# Fitting a minibinder to a PadR-family regulator

The surface this binder covers spans helices, strands and a loop, mixing tyrosine rings with positively charged lysines and arginines. It belongs to a transcription regulator PadR N-terminal domain-containing protein from Actinomycetes.

Target sequence: MKFEHVLLGFVAMRPCTGYDLKRWLDSEMGRMIRLRTQQSQIYRTLGRMCADGWIDYTVERNEGRPDSKVYRVTDAGERALRDRLAEPYTPSPDFGDPEFLIRYTFAIFLSEEEQIRLVRTELEARRAQAARFRAREIREEPWLAGVDRNRMTQILDHVHDYKSRTLDTHVHWLEETLAELTK

Starting binder, 63 residues in three helices: MDELDKLIAEMDRRLKALAKRYGGSETEEIFNLWYEKAFDELTKNPSEETIDEALEDLDEMLQ

Structure prediction before any mutation:
Amino acid sequence: MKFEHVLLGFVAMRPCTGYDLKRWLDSEMGRMIRLRTQQSQIYRTLGRMCADGWIDYTVERNEGRPDSKVYRVTDAGERALRDRLAEPYTPSPDFGDPEFLIRYTFAIFLSEEEQIRLVRTELEARRAQAARFRAREIREEPWLAGVDRNRMTQILDHVHDYKSRTLDTHVHWLEETLAELTK
Amino acid sequence: MDELDKLIAEMDRRLKALAKRYGGSETEEIFNLWYEKAFDELTKNPSEETIDEALEDLDEMLQ
């Protein structure tokens, strides 16, 4: 999902300033969706969204502090956001793409059927990933001379177990989420 | 790299130098609110003079 649609989603949730968006992107939640950006990129993107008619703003005046723009979504912006979220979700075969979490963050803009489809699609992809990861054969690799090969194998097995448990936890969360949506 | 991009990079370098002299959450809020105004002014009138004026305004706010 492009950065402009992510900002559009947040502005659509509530009126906000560029500072509010920066604080959110710098937060623990913003970092979970892996959208690190320079400050100028935020304002450059907001400017394009205004030019495209997706958002507008009012000026909030402050004594002793700079004025701030309070951005609000327009009807055209709401349509652009909904159209982007309605696009078919194609999950990555391997974990690392934040697209699911970004779409789920904006699930309030989806119908119940669309939410179920999103979660079911991701669950199928993560189950397939977990199955492939468990079936993967561990290969011995030539290592530098002086490395304890038995200890290195034990460490790599432990790392593999950690990743396997992480994938299983993610699958379990998706199973619970889908069960809640389909009650 | 176009002229606006070069000017933004110059402003960012000068801001980083200024920010090292100041700390605290109130100062950070002032920097962030100031940045949007400075970016808008630089976009409208891309020049080093615009950067100078914006940084003078920031320096006044911090005193």

All structures and outcomes here are computed, and none has been checked by experiment. Each round makes replacements in the binder and compares the variant with the running best, initially the starting design.

## The second helix and its neighboring loop

Q: What happens to predicted binding if we go with E to D at position 29?

A: It is roughly unchanged, so E29 stays. On the binder's second helix, E29 rests against target Y19 and forms a salt bridge with target R65. The shorter aspartate loses the bridge but adds a hydrogen bond to Y19, possibly an even trade.

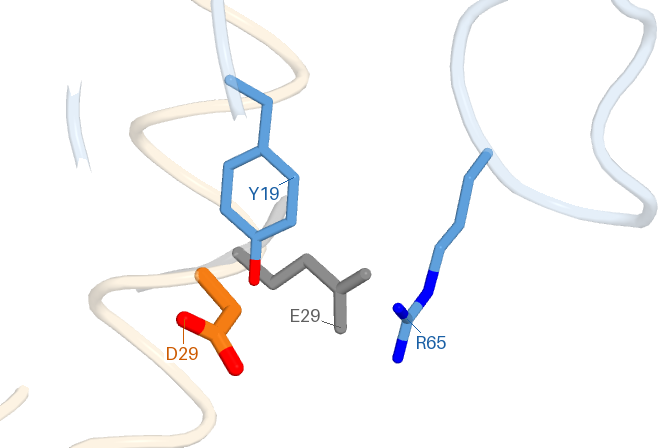
E to D at position 29, with the old side chain gray, the new one orange, and target Y19 and R65 blue. Dashes in these pictures mark polar contacts in a single prediction; the discussion ignores those that don't recur across predictions.

Q: Is the variant with E to Q at position 36 predicted to bind worse than the running best?

A: Yes, far worse. Binder E36 lies against target Y43 and K69 and hydrogen-bonds to target Y71. With glutamine, the binder has no reliable placement. The two side chains are similar in size, suggesting that the charged carboxylate matters.

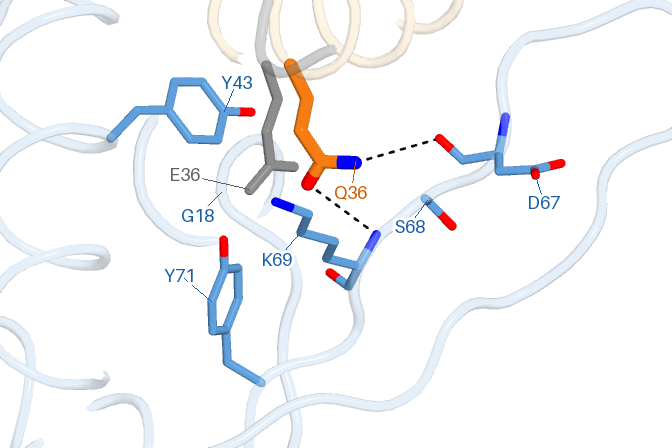
E to Q at position 36, near target Y43, K69 and Y71.

Q: Is the variant with E to V at position 26 predicted to bind more strongly?

A: Yes, and it becomes the running best. Neither residue at this loop position steadily touches the target, so the effect is probably indirect. Binder I8 and E28 gain contact with target R44 and Y19, respectively, and binder N32 gains a hydrogen bond to target Y43. Meanwhile, binder E29 loses its salt bridge and binder M61 leaves target P66.

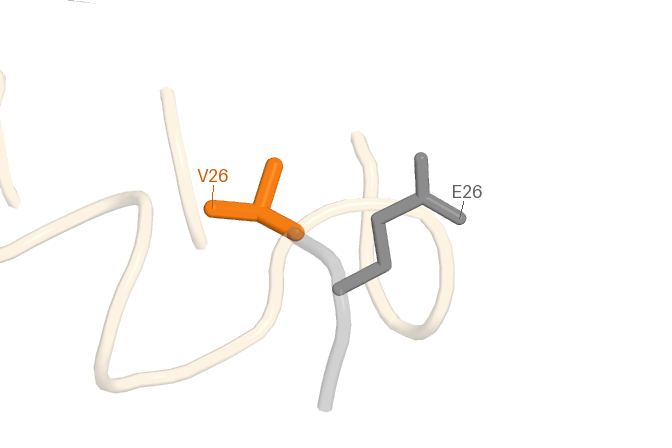
E to V at position 26, with the old binder overlaid on the new pose and no target residue near enough to draw.

Q: If we swap in E to Y at position 36, does the binder's predicted hold change?

A: Yes, it loosens greatly. Glutamate's contacts with target Y43 and Y71 give way to an uncertain binding arrangement. A bulky, neutral ring seems a poor substitute for the acid.

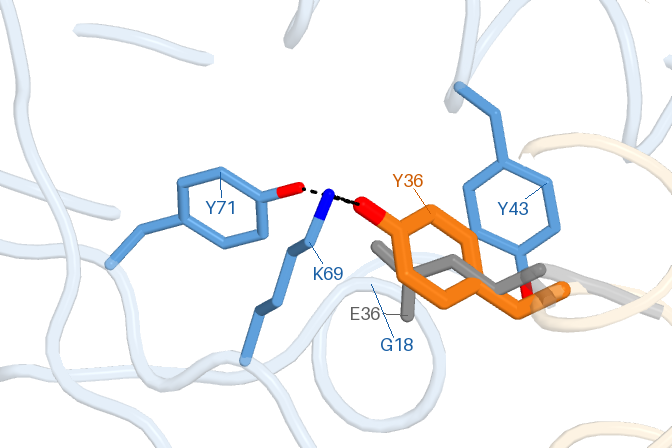
E to Y at position 36, beside target Y43, K69 and Y71.

## The second helix's aromatic residues

Q: Does W to E at position 34, together with Y to Q at position 35, improve complementarity with the target?

A: No, predicted binding worsens sharply. Binder W34 covers target P66, while binder Y35 lies across target Q39, S40 and Y43. The variant cannot be placed with confidence. Losing broad ring surfaces is a plausible cause, though the two replacements cannot be judged separately.

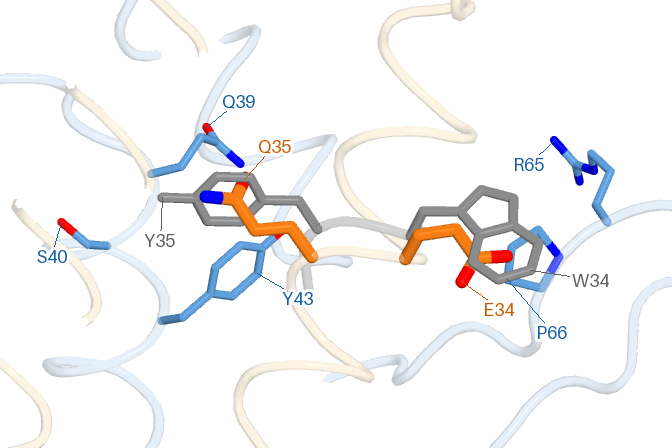
W to E at position 34 and Y to Q at position 35, with target Q39, S40, Y43, R65 and P66.

Q: Is F to L at position 39 predicted to strengthen or weaken binding?

A: It is predicted to weaken it. Binder F39 meets target Y43 and R44, whereas leucine meets target S40 and Y43. Aromatic faces pair well with arginine, which may be what leucine misses.

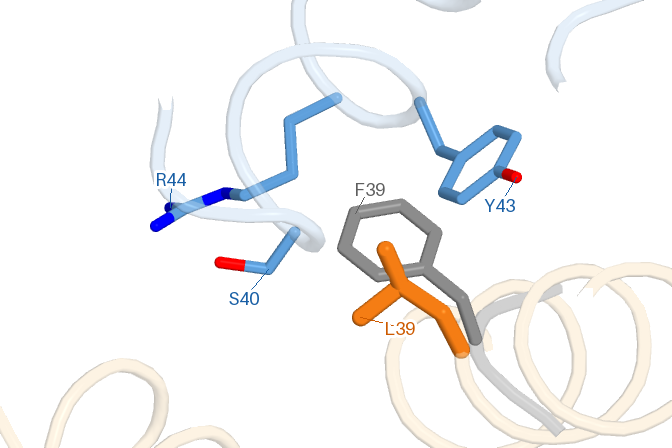
F to L at position 39, against target S40, Y43 and R44.

Q: What happens to predicted binding with F to N at position 31?

A: It gets weaker. Binder F31 only grazes target Q39, and asparagine makes no lasting contact. Yet binder I8 and W34 lose their packing, and binder N32 its hydrogen bond to target Y43. The ring may help position other interface residues.

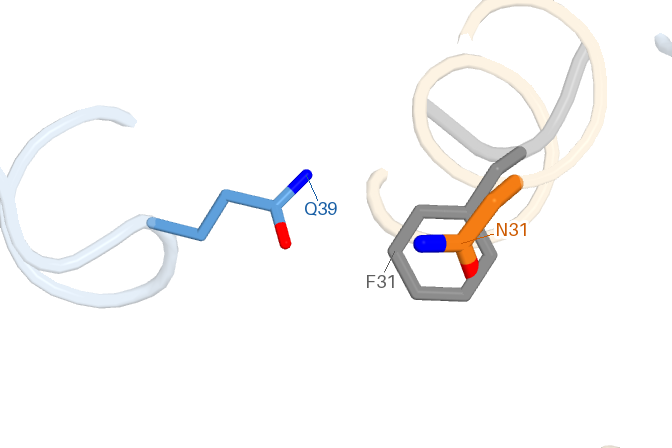
F to N at position 31, near target Q39.

## Beside the target's loop

Q: Is the variant with M to Y at position 61 predicted to bind worse than the running best?

A: No, better, and Y61 is carried forward. On the binder's third helix, both side chains merely brush target G64 and R65, so the contacts do not explain the gain.

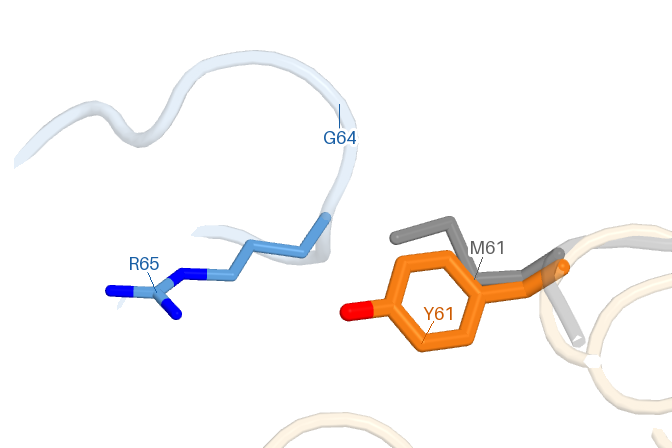
M to Y at position 61, beside target G64 and R65.

Q: Is the variant with W to Y at position 34 and D to E at position 57 predicted to bind more strongly?

A: No, it appears comparable, and neither replacement is kept. Tyrosine covers target P66 as tryptophan does, consistent with proline's liking for aromatic rings. Neither acid at binder position 57, on the third helix, steadily engages the target.

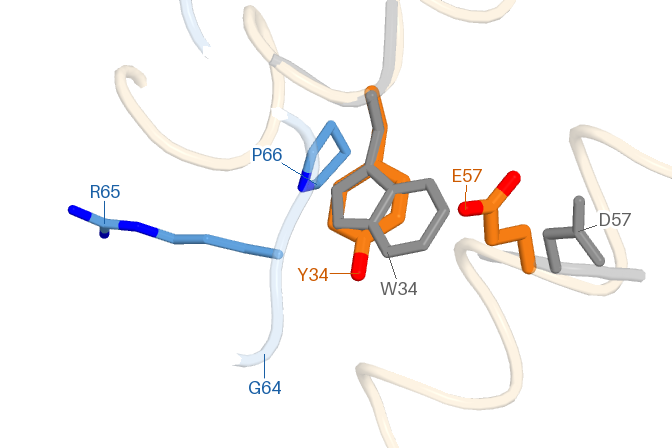
W to Y at position 34 and D to E at position 57, with target G64, R65 and P66.

## Around the target's tyrosines

Q: If we swap in D to S at position 2 and N to L at position 32, does the predicted hold change?

A: Yes, it tightens, and this variant becomes the running best. Binder position 2, near the chain's start, has no stable target contact either way. Binder N32 touches target Y19 and hydrogen-bonds to target Q39 and Y43; leucine gives up those bonds to nestle among target Y19, K22 and Q39. Nonpolar packing plausibly helps, but neither replacement is tested alone.

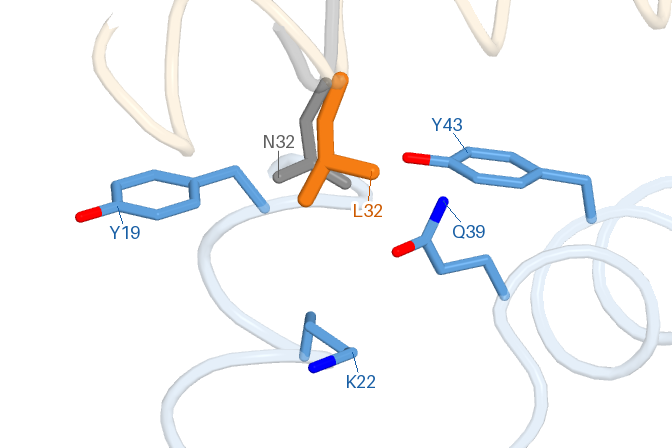
N to L at position 32, among target Y19, K22, Q39 and Y43.

Q: Does E to F at position 36 improve complementarity at the interface?

A: No, predicted binding is far worse, and no dependable pose emerges. Phenylalanine can neither reproduce glutamate's hydrogen bond to target Y71 nor offer a negative charge beside target K69, which probably explains the drop.

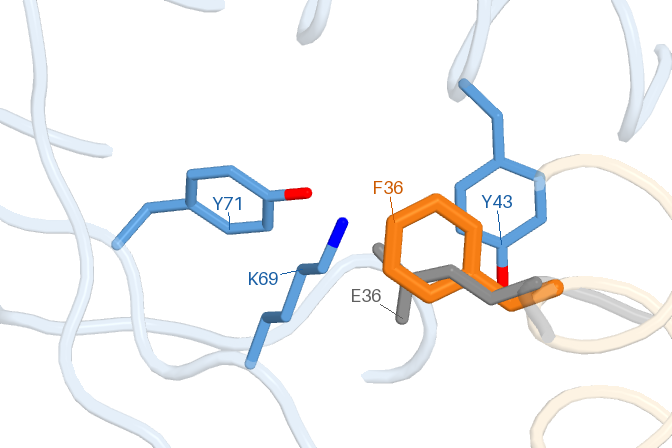
E to F at position 36, with target Y43, K69 and Y71.

Q: Are D to Y at position 5 and L to Y at position 32 together predicted to strengthen or weaken binding?

A: They are predicted to weaken it greatly. On the binder's first helix, position 5 trades its salt bridge with target R44 for simple packing, and binder I8 loses that arginine. Binder Y32 keeps leucine's partners and adds a hydrogen bond to target Q39. The lost charge pair, the extra bulk or both could be responsible.

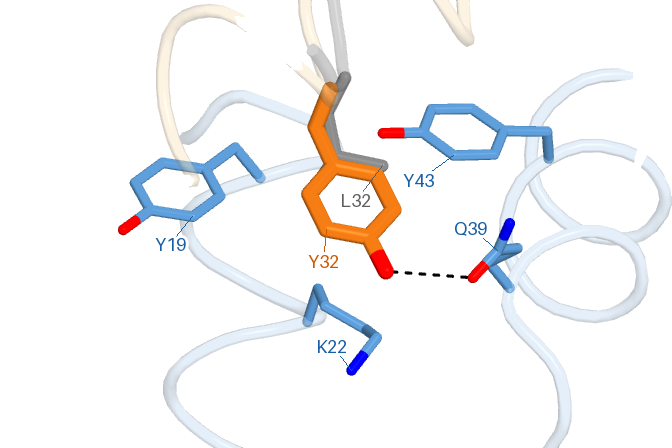
L to Y at position 32, among target Y19, K22, Q39 and Y43.

Q: What happens to predicted binding if we try E to D at position 29 on the present running best?

A: It gets much weaker. Aspartate leaves target Y19 for a salt bridge with target R23. Binder L33 picks up Y19, but binder E28 loses both that tyrosine and its bridge to target K22, and binder I8 loses target R44. A replacement that is neutral in the starting design now seems to shift the interface.

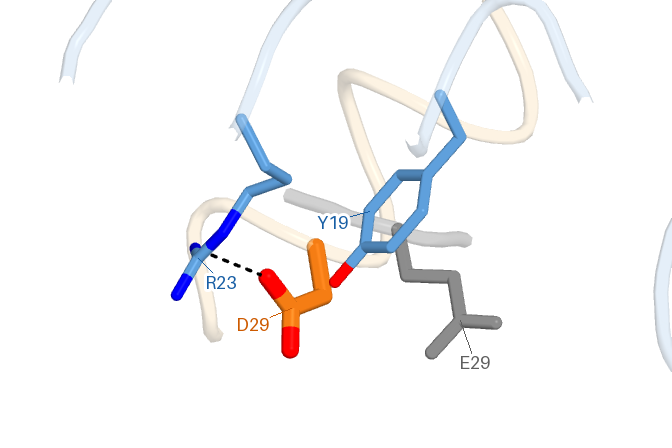
E to D at position 29, with target Y19 and R23.

Q: Is the variant with E to V at position 36 predicted to bind worse than the running best?

A: Yes, far worse, with no convincing placement on the target. Short, nonpolar valine cannot supply glutamate's hydrogen bond to target Y71. Smaller, similar-sized and larger neutral residues all fare badly here, pointing to a need for the carboxylate.

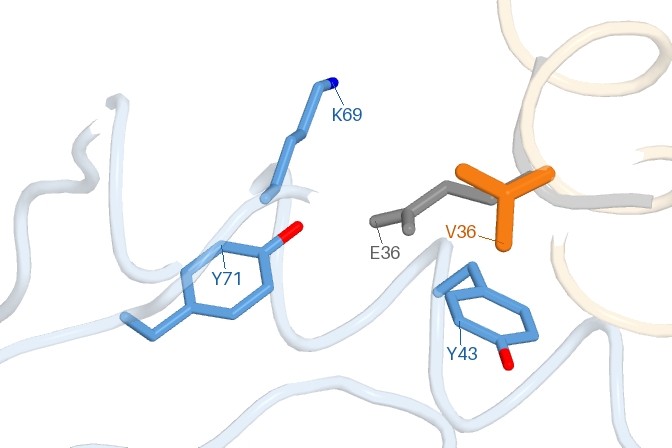
E to V at position 36, near target Y43, K69 and Y71.

Q: Is the variant with E to W at position 29 predicted to bind more strongly?

A: No, it is expected to bind far more weakly. Tryptophan only skims target Y19, where glutamate sits snugly. As in the later aspartate round, binder L33 gains Y19 while binder E28 and I8 lose contacts. In this background, glutamate's length and flexibility may keep its neighbors seated.

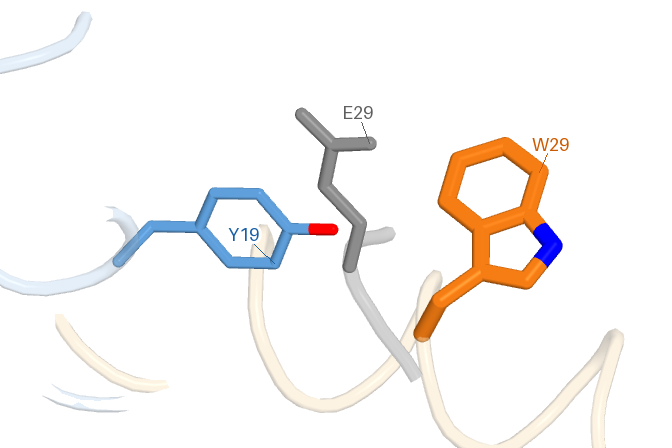
E to W at position 29 beside target Y19, with the old binder overlaid on the new pose.

Q: If we swap in L to H at position 32, does the predicted hold change?

A: Yes, it loosens. Histidine retains contact with target Y19, K22 and Q39 and adds a hydrogen bond to target Y43. Binder E28 escapes the like charge of target D26 but loses its bridge to target K22. The new bond may not repay that loss and the cost of burying a polar ring.

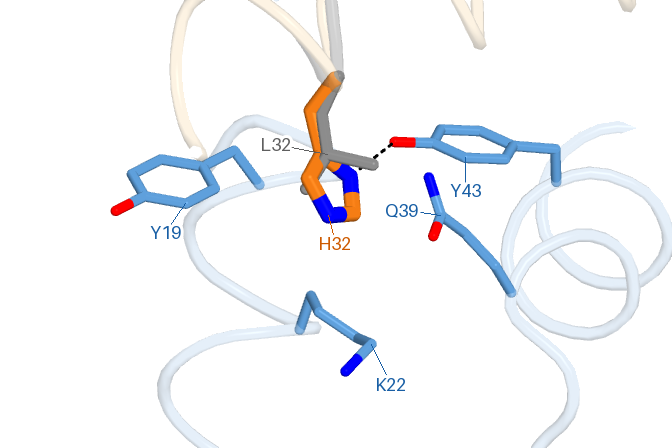
L to H at position 32, among target Y19, K22, Q39 and Y43.

Q: Does L to W at position 32, together with L to F at position 58, improve complementarity?

A: No, predicted binding worsens greatly. Tryptophan keeps leucine's partners and also reaches target G18, I42 and Y43, while binder position 58, on the third helix, stays out of steady contact. Crowding at the interface or within the binder is possible, but the pair leaves the cause unresolved.

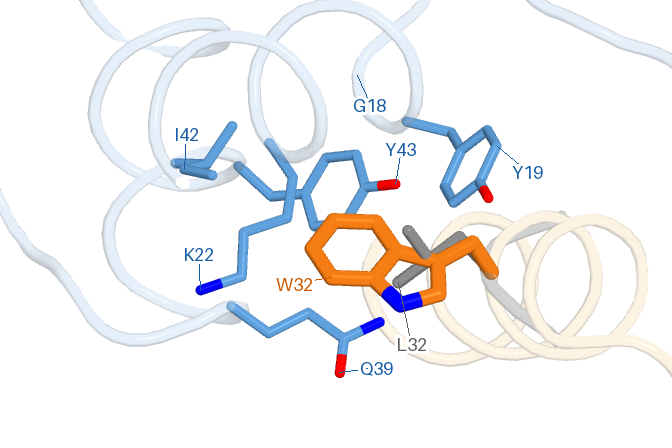
L to W at position 32, with target G18, Y19, K22, Q39, I42 and Y43.

## The whole interface

The best design in this series carries D to S at position 2, E to V at position 26, N to L at position 32 and M to Y at position 61. It ranks far above the start, with a confidently predicted interface.

Final sequence: MSELDKLIAEMDRRLKALAKRYGGSVTEEIFLLWYEKAFDELTKNPSEETIDEALEDLDEYLQ

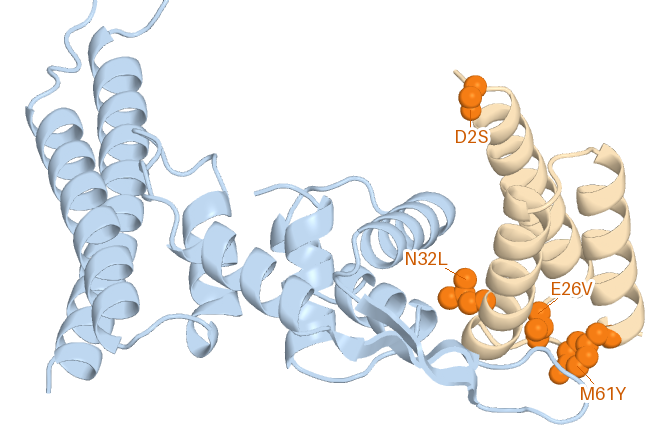
The final complex, with the target pale blue, the binder pale orange and side chains that differ from the start as orange spheres.

The predictions favor an interface carried by the binder's second helix. Their clearest preference is glutamate at position 36, facing target Y43, K69 and Y71. They also favor phenylalanine at binder positions 31 and 39, glutamate at 29 and, on evidence from paired replacements, aromatic rings at 34 and 35 and a medium-sized nonpolar residue at 32. Binder D5, E28 and D40 supply acidic partners for target R44, K22 and K69, respectively, while binder V26 and Y61 seem to help indirectly.

The changes to avoid are neutral residues at binder position 36, shorter or much bulkier ones at 29, loss of the second helix's aromatic rings and, probably, rings at 32, where extra contacts do not bring better predicted binding.